The target was Immunity protein 22 from Bacilli, or possibly one domain of it. Its binding site spanned strands, loops and parts of helices, mixing acidic side chains with aromatic and basic ones. The binder was a nanobody, numbered here sequentially along its chain. All structures and binding outcomes were computational estimates, and none was measured.

Target sequence: MADKNDVSLWLGNFSDKEALDKYVEVSYTEEGDSIPSQFEKDYKLGYYDRDLIERDWIPVKNKNIRELLEGFSYDEQLIPQFKNQETIYNSILLVYNYSYNKEEDKRISIVNQNYQINFVGVASYLDE

Starting nanobody: DVQLVESGGGLVQPGGSLRLSCAASGRTFSSSTMGWFRQAPGKEREFVVAINSRGGLTDAVSLEGRFTISRDNAKNTVYLQINSLRPEDTAVYYCASVRDRDGILFPREEDYDYWGQGTLVTVSS

The two are predicted to dock like this:
Amino acid sequence: MADKNDVSLWLGNFSDKEALDKYVEVSYTEEGDSIPSQFEKDYKLGYYDRDLIERDWIPVKNKNIRELLEGFSYDEQLIPQFKNQETIYNSILLVYNYSYNKEEDKRISIVNQNYQINFVGVASYLDE
Amino acid sequence: DVQLVESGGGLVQPGGSLRLSCAASGRTFSSSTMGWFRQAPGKEREFVVAINSRGGLTDAVSLEGRFTISRDNAKNTVYLQINSLRPEDTAVYYCASVRDRDGILFPREEDYDYWGQGTLVTVSS
């Protein structure tokens, strides 16, 4: 079975780059156990490779998928698999080699006084 | 042809900060993904952080957000700010680049085409 590399996409609105950075930050106890990021808590993520998150915060919100995704790994394959959005966003979060569609208790939108984030969908790429 | 030159390494005390620079030659910097890797004595080289041509980034989760990458396209330079330095951060730090394209993942060192000579960071104990 060839490896099928899924990419899960979230789009959101965070106040600044530091806020997005902290959203995905994982910390560790003195015993070396990881403390889940707020992103992992929000979406109750299953196993994924934490080093395969790509993210960007942009100062001017956008709803055009090409402009939001250009420059990320495999962007030319991913872009056609998503649609332009109804809402404008400043934050992009991609998890490579992970399909959120397989989670039983999926959460789509999380909105609070500090941020908004939405699960958009899953695409696939071919690793030649 | 691309040449990468790191600078800014040195001896620092635990808890300190250091800023590394990587100056790139050539015209492809503005369309390249830039990465930082490090190699401690006797260990394999490991991924630290990378930034694509638009500012999108990935950082190694084990570093707990202490490493911040930025780029200045006008100066063809990428920076690595290292905060809260620990003795285990002692390593040679390498800058690497690859033109944005399909078929790369930011932490995968085999995908990077160009590498600097490295700059040594030593954190005293």

The first design carried P107N in CDR3, where the proline had rested against the target's Asp51 and Leu52. When introduced, the edit severely impaired predicted binding. No reliable pose emerged. Proline probably supplied both a nonpolar surface and a loop rigidity that asparagine could not.

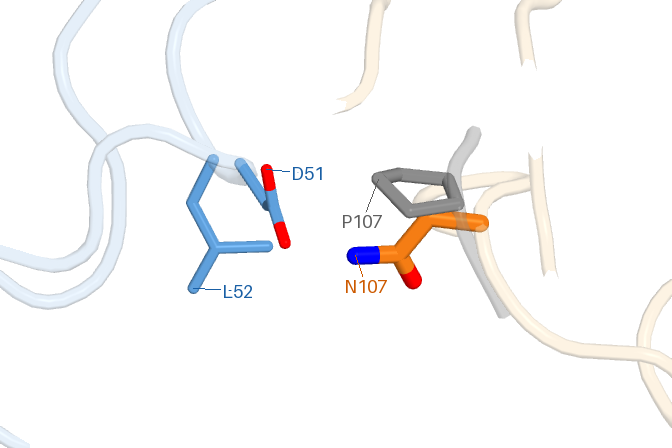
P107N beside the target's Asp51 and Leu52, with the old side chain gray, the new one orange and target residues blue. Dashes in these pictures mark polar contacts in a single prediction; the text follows the consensus of the predictions, so the two can differ.

D59S replaced a CDR2 aspartate that formed a salt bridge with the target's Arg55. The variant was predicted to lose much of its affinity. It could not be placed with confidence, suggesting that the charge pair was an anchor for which a neutral hydroxyl was no substitute.

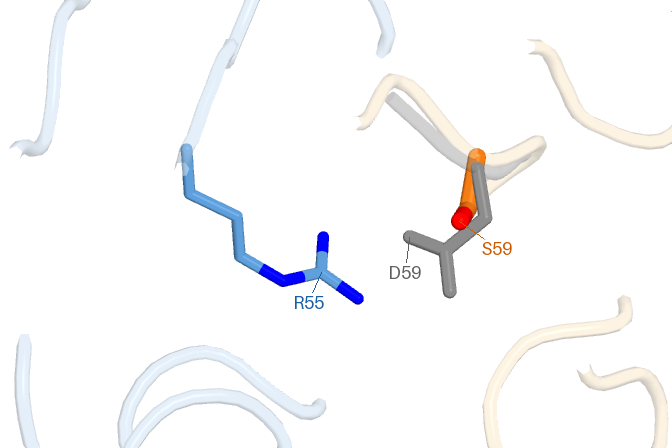
D59S beside the target's Arg55.

D102G removed a CDR3 side chain that lay against the target's Tyr74, close to the like-charged Asp75. Computed against the working design, the outcome was positive for binding. Gly102 made a backbone-to-backbone hydrogen bond with Tyr74, while CDR2 contacts shifted around the target's Gly71. Glycine likely relieved repulsion and let the main chains meet. The edit was kept.

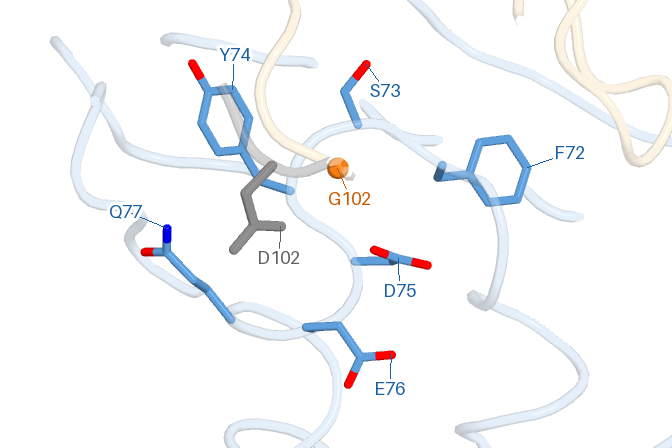
D102G with the target's Phe72 through Gln77.

Next came S53Y, at a CDR2 serine with no steady target contact. This design outperformed the working design in predicted binding. Tyr53 settled against the target's Gly71, as the binder's Asn52 did again, while its Arg54 moved off Gly71 and Phe72. A flat ring plausibly suited the exposed backbone at a glycine. Tyr53 was carried forward.

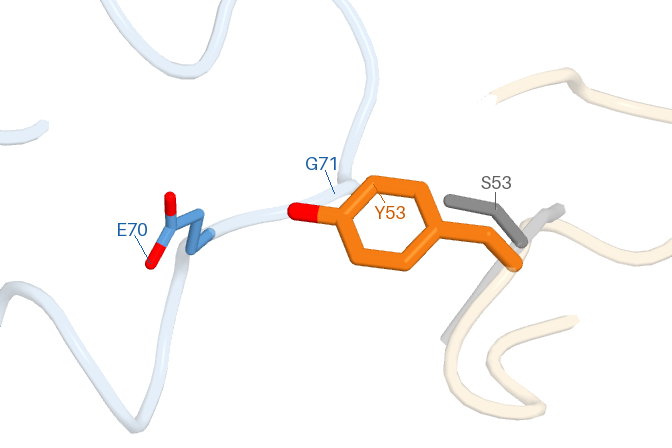
S53Y with the target's Glu70 and Gly71.

L57N altered a CDR2 leucine that paired its backbone with the target's Arg55 and also leaned on that residue. The edit appeared to leave predicted affinity far lower. Asn57 kept the backbone bond but lost the packing, so the backbone bond alone was apparently not enough.

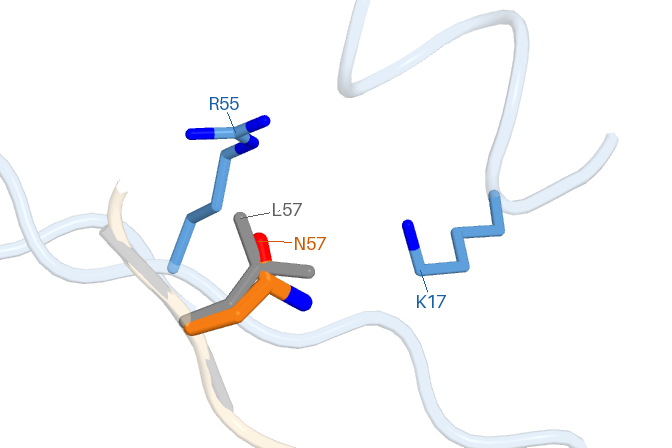
L57N with the target's Lys17 and Arg55.

The neighboring Thr58 packed against the target's Ile53 and hydrogen-bonded to its backbone. With T58R swapped in, the nanobody became a much weaker binder in the model. Arg58 gained a salt bridge with the target's Glu54, a bond to the Asp51 backbone and packing on Leu52, but gave up Ile53. The binder's Leu105 also left the target's Tyr74 and Tyr96. The long side chain probably disturbed more than its charge repaid.

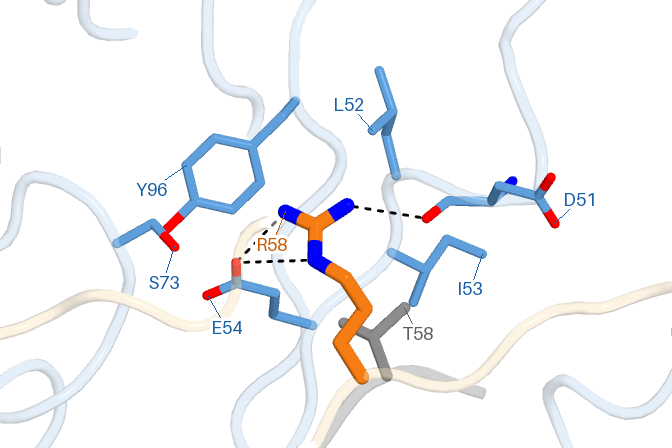
T58R with the target's Asp51 through Glu54, Ser73 and Tyr96.

L105E changed the CDR3 leucine that nestled among the target's Leu52, Tyr74 and Tyr96. The edit greatly impaired predicted binding. No dependable pose was found, as might be expected when a carboxylate enters a nonpolar patch on an acidic surface.

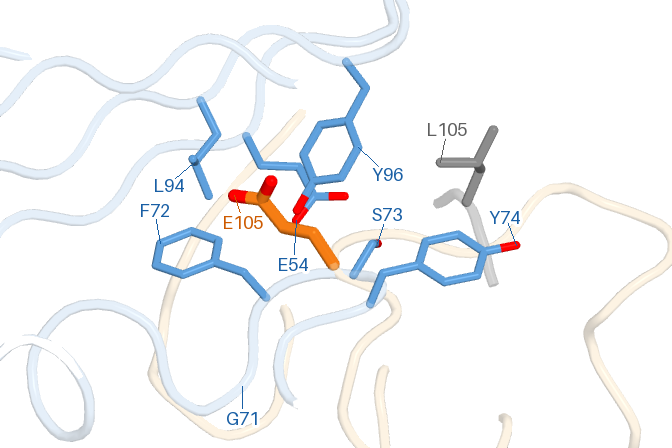
L105E, overlaid on the earlier design's pose, with target residues including Glu54, Tyr74 and Tyr96.

One design combined R54I and F106Y. The binder's Arg54 had formed a salt bridge with the target's Asp56 and bonded to the backbone of Glu67, Leu68 and Glu70, while its Phe106 lay against Glu54. The variant was expected to suffer a large loss of affinity. Its pose was unresolved. Isoleucine could make none of arginine's polar side-chain contacts, but the effects of the two edits could not be separated.

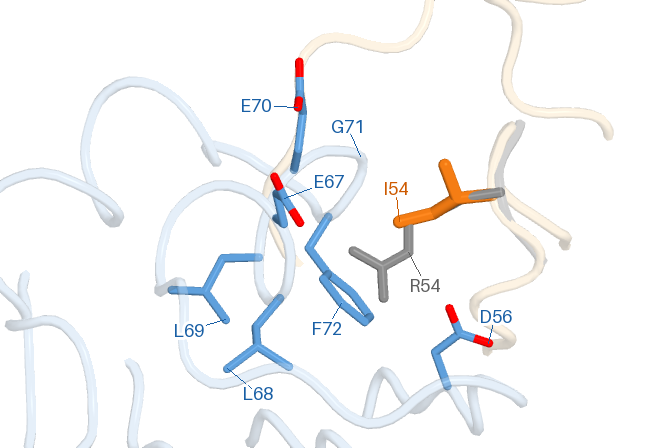
R54I, overlaid on the earlier design's pose, with the target's Asp56 and Glu67 through Phe72.

L105F put an aromatic ring in place of the leucine touching the target's Leu52, Tyr74 and Tyr96. The computed outcome was negative for binding. Phe105 lay instead against the target's Glu54 and Phe72 and took over the backbone bond to Ser73 from the binder's Ile104. This rearrangement suggested that the patch selected for leucine's shape as well as its hydrophobicity.

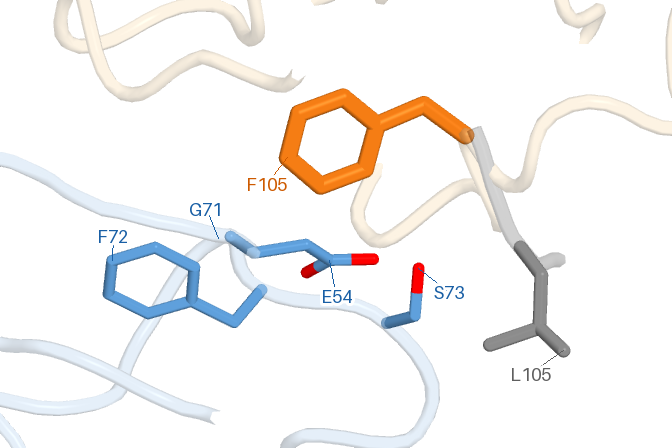
L105F with the target's Glu54, Gly71, Phe72 and Ser73, the old binder overlaid on the new pose.

L57Y and I104L came together. Leu57 had contacted the target's Arg55, and Ile104 had made a backbone bond to its Ser73. The pair outperformed the working design in predicted binding. Tyr57 kept the backbone pairing, and both packed against and hydrogen-bonded to the target's Lys17, Asp21 and Arg55. Leu104 retained the Ser73 bond, and the binder's Arg54 switched its salt bridging from Asp56 to Glu67 and Glu70. A ring tipped with a hydroxyl plausibly suited that charged cluster, although neither edit was tested alone. Both joined the working design.

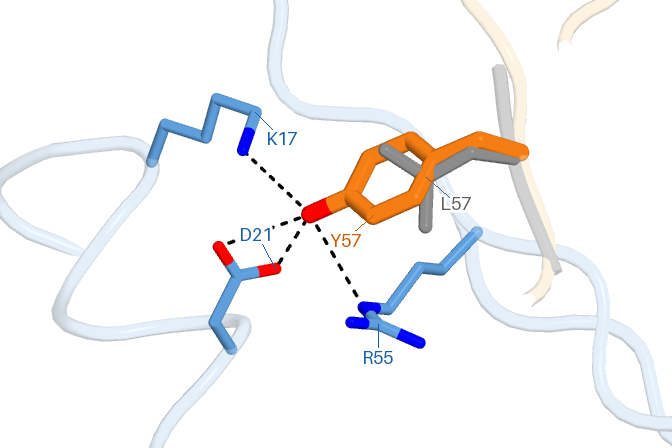
L57Y with the target's Lys17, Asp21 and Arg55.

G56S added a side chain to a CDR2 glycine that only grazed the target's Arg55, Asp56 and Phe72. This seemed to leave modelled affinity much lower. Ser56 bonded to the Arg55 backbone and pressed against Asp56 and Phe72, while the binder's Arg54 returned to Asp56, losing its salt bridges with Glu67 and Glu70. The loop may have needed glycine's small size or flexibility.

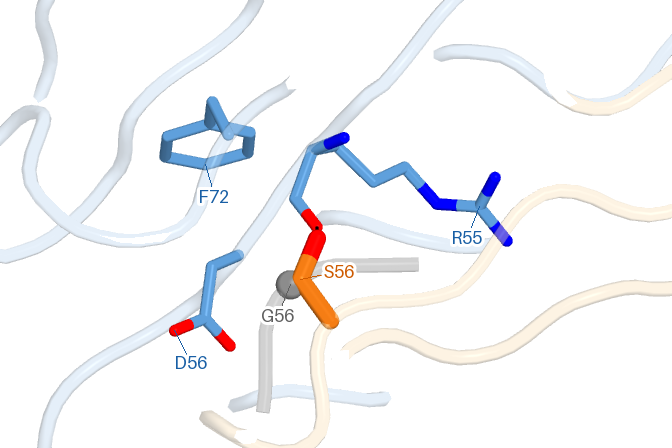
G56S with the target's Arg55, Asp56 and Phe72.

Y57L was paired with L104P. Tyr57 had engaged the target's Lys17, Asp21 and Arg55, and the backbone of Leu104 had bonded to its Ser73. With both swapped in, the nanobody ended up a far weaker predicted binder. Leu57 reached only Arg55, and Pro104, lacking an amide hydrogen, merely brushed Ser73, which bonded to the binder's Leu105 instead. Either loss could have contributed.

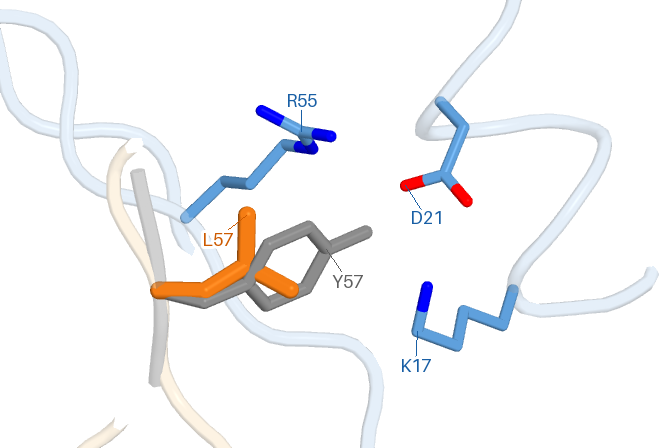
Y57L with the target's Lys17, Asp21 and Arg55.

G55H replaced a CDR2 glycine in faint contact with the target's Arg55 and Asp56. The edit impaired predicted binding. His55 hardly reached Asp56, and the binder's Thr58 lost its packing on the target's Ile53. These small changes did not clearly explain the result.

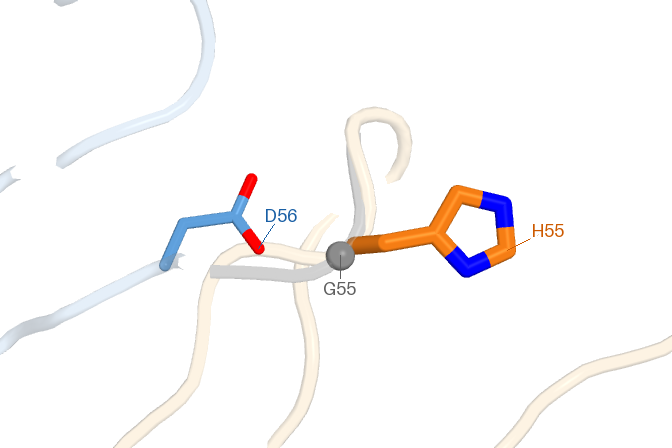
G55H beside the target's Asp56.

Y57E and L105M changed the tyrosine on the target's Lys17, Asp21 and Arg55 and the leucine on its Leu52, Tyr74 and Tyr96. The variant was predicted to lose affinity. Glu57 formed salt bridges with Lys17 and Arg55 but sat near the like-charged Asp21. Met105 moved to the target's Glu54 and Phe72, much as phenylalanine had. Repulsion and lost packing were both plausible causes, and neither edit was isolated.

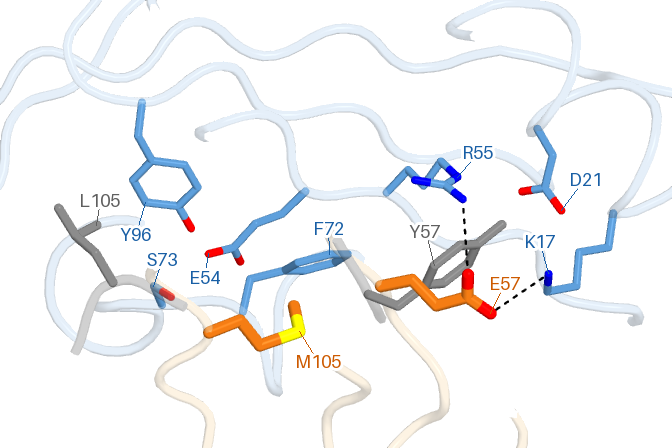
Y57E and L105M with target residues including Lys17, Asp21, Glu54, Arg55 and Phe72.

Y57I and G103L replaced the same tyrosine and a CDR3 glycine that just skimmed the target's Tyr74. The computed outcome was strongly negative for binding. No credible pose was obtained. Isoleucine lacked tyrosine's hydroxyl and leucine may have crowded the loop, but their shares remained unknown.

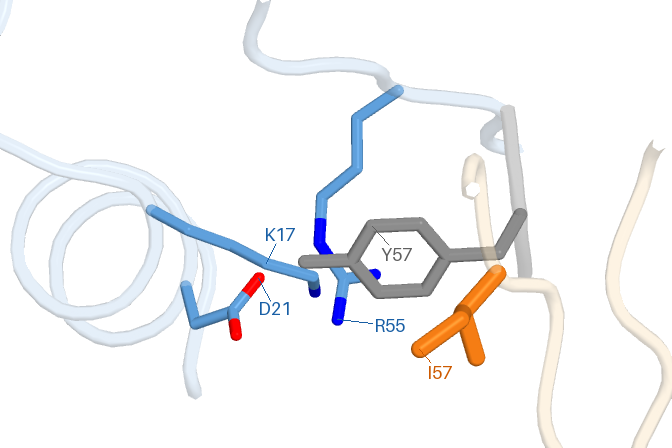
Y57I with the target's Lys17, Asp21 and Arg55.

The best design carried S53Y, L57Y, D102G and I104L. It had a confidently modelled interface and was predicted to bind far better than the starting nanobody.

Final sequence: DVQLVESGGGLVQPGGSLRLSCAASGRTFSSSTMGWFRQAPGKEREFVVAINYRGGYTDAVSLEGRFTISRDNAKNTVYLQINSLRPEDTAVYYCASVRDRGGLLFPREEDYDYWGQGTLVTVSS

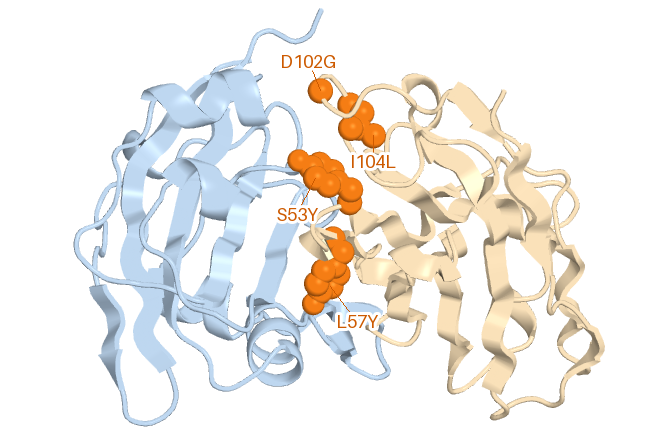
The final complex, with the target pale blue, the binder pale orange and side chains differing from the start as orange spheres.

In CDR2, the predictions favored Tyr53 over the target's Gly71, a compact Thr58 against its Ile53, and a negative charge at position 59 to meet its Arg55. The best design also placed Arg54 by the target's acidic Glu67 and Glu70, and Tyr57 across its Lys17, Asp21 and Arg55, though support for those two came from paired edits. In CDR3, the predictions favored glycine at 102, leucine at 105 for the target's Leu52, Tyr74 and Tyr96, and proline at 107. Position 104 appeared to need a backbone free to bond with the target's Ser73, and the unedited Arg108 bridged to its Asp127.

The predictions argued against an acid near the target's Asp75, side chains on the binder's Gly55 and Gly56, a small polar residue at 57, and charge or an aromatic ring at 105. Added hydrogen bonds and salt bridges were no guarantee of better predicted binding when they displaced existing contacts.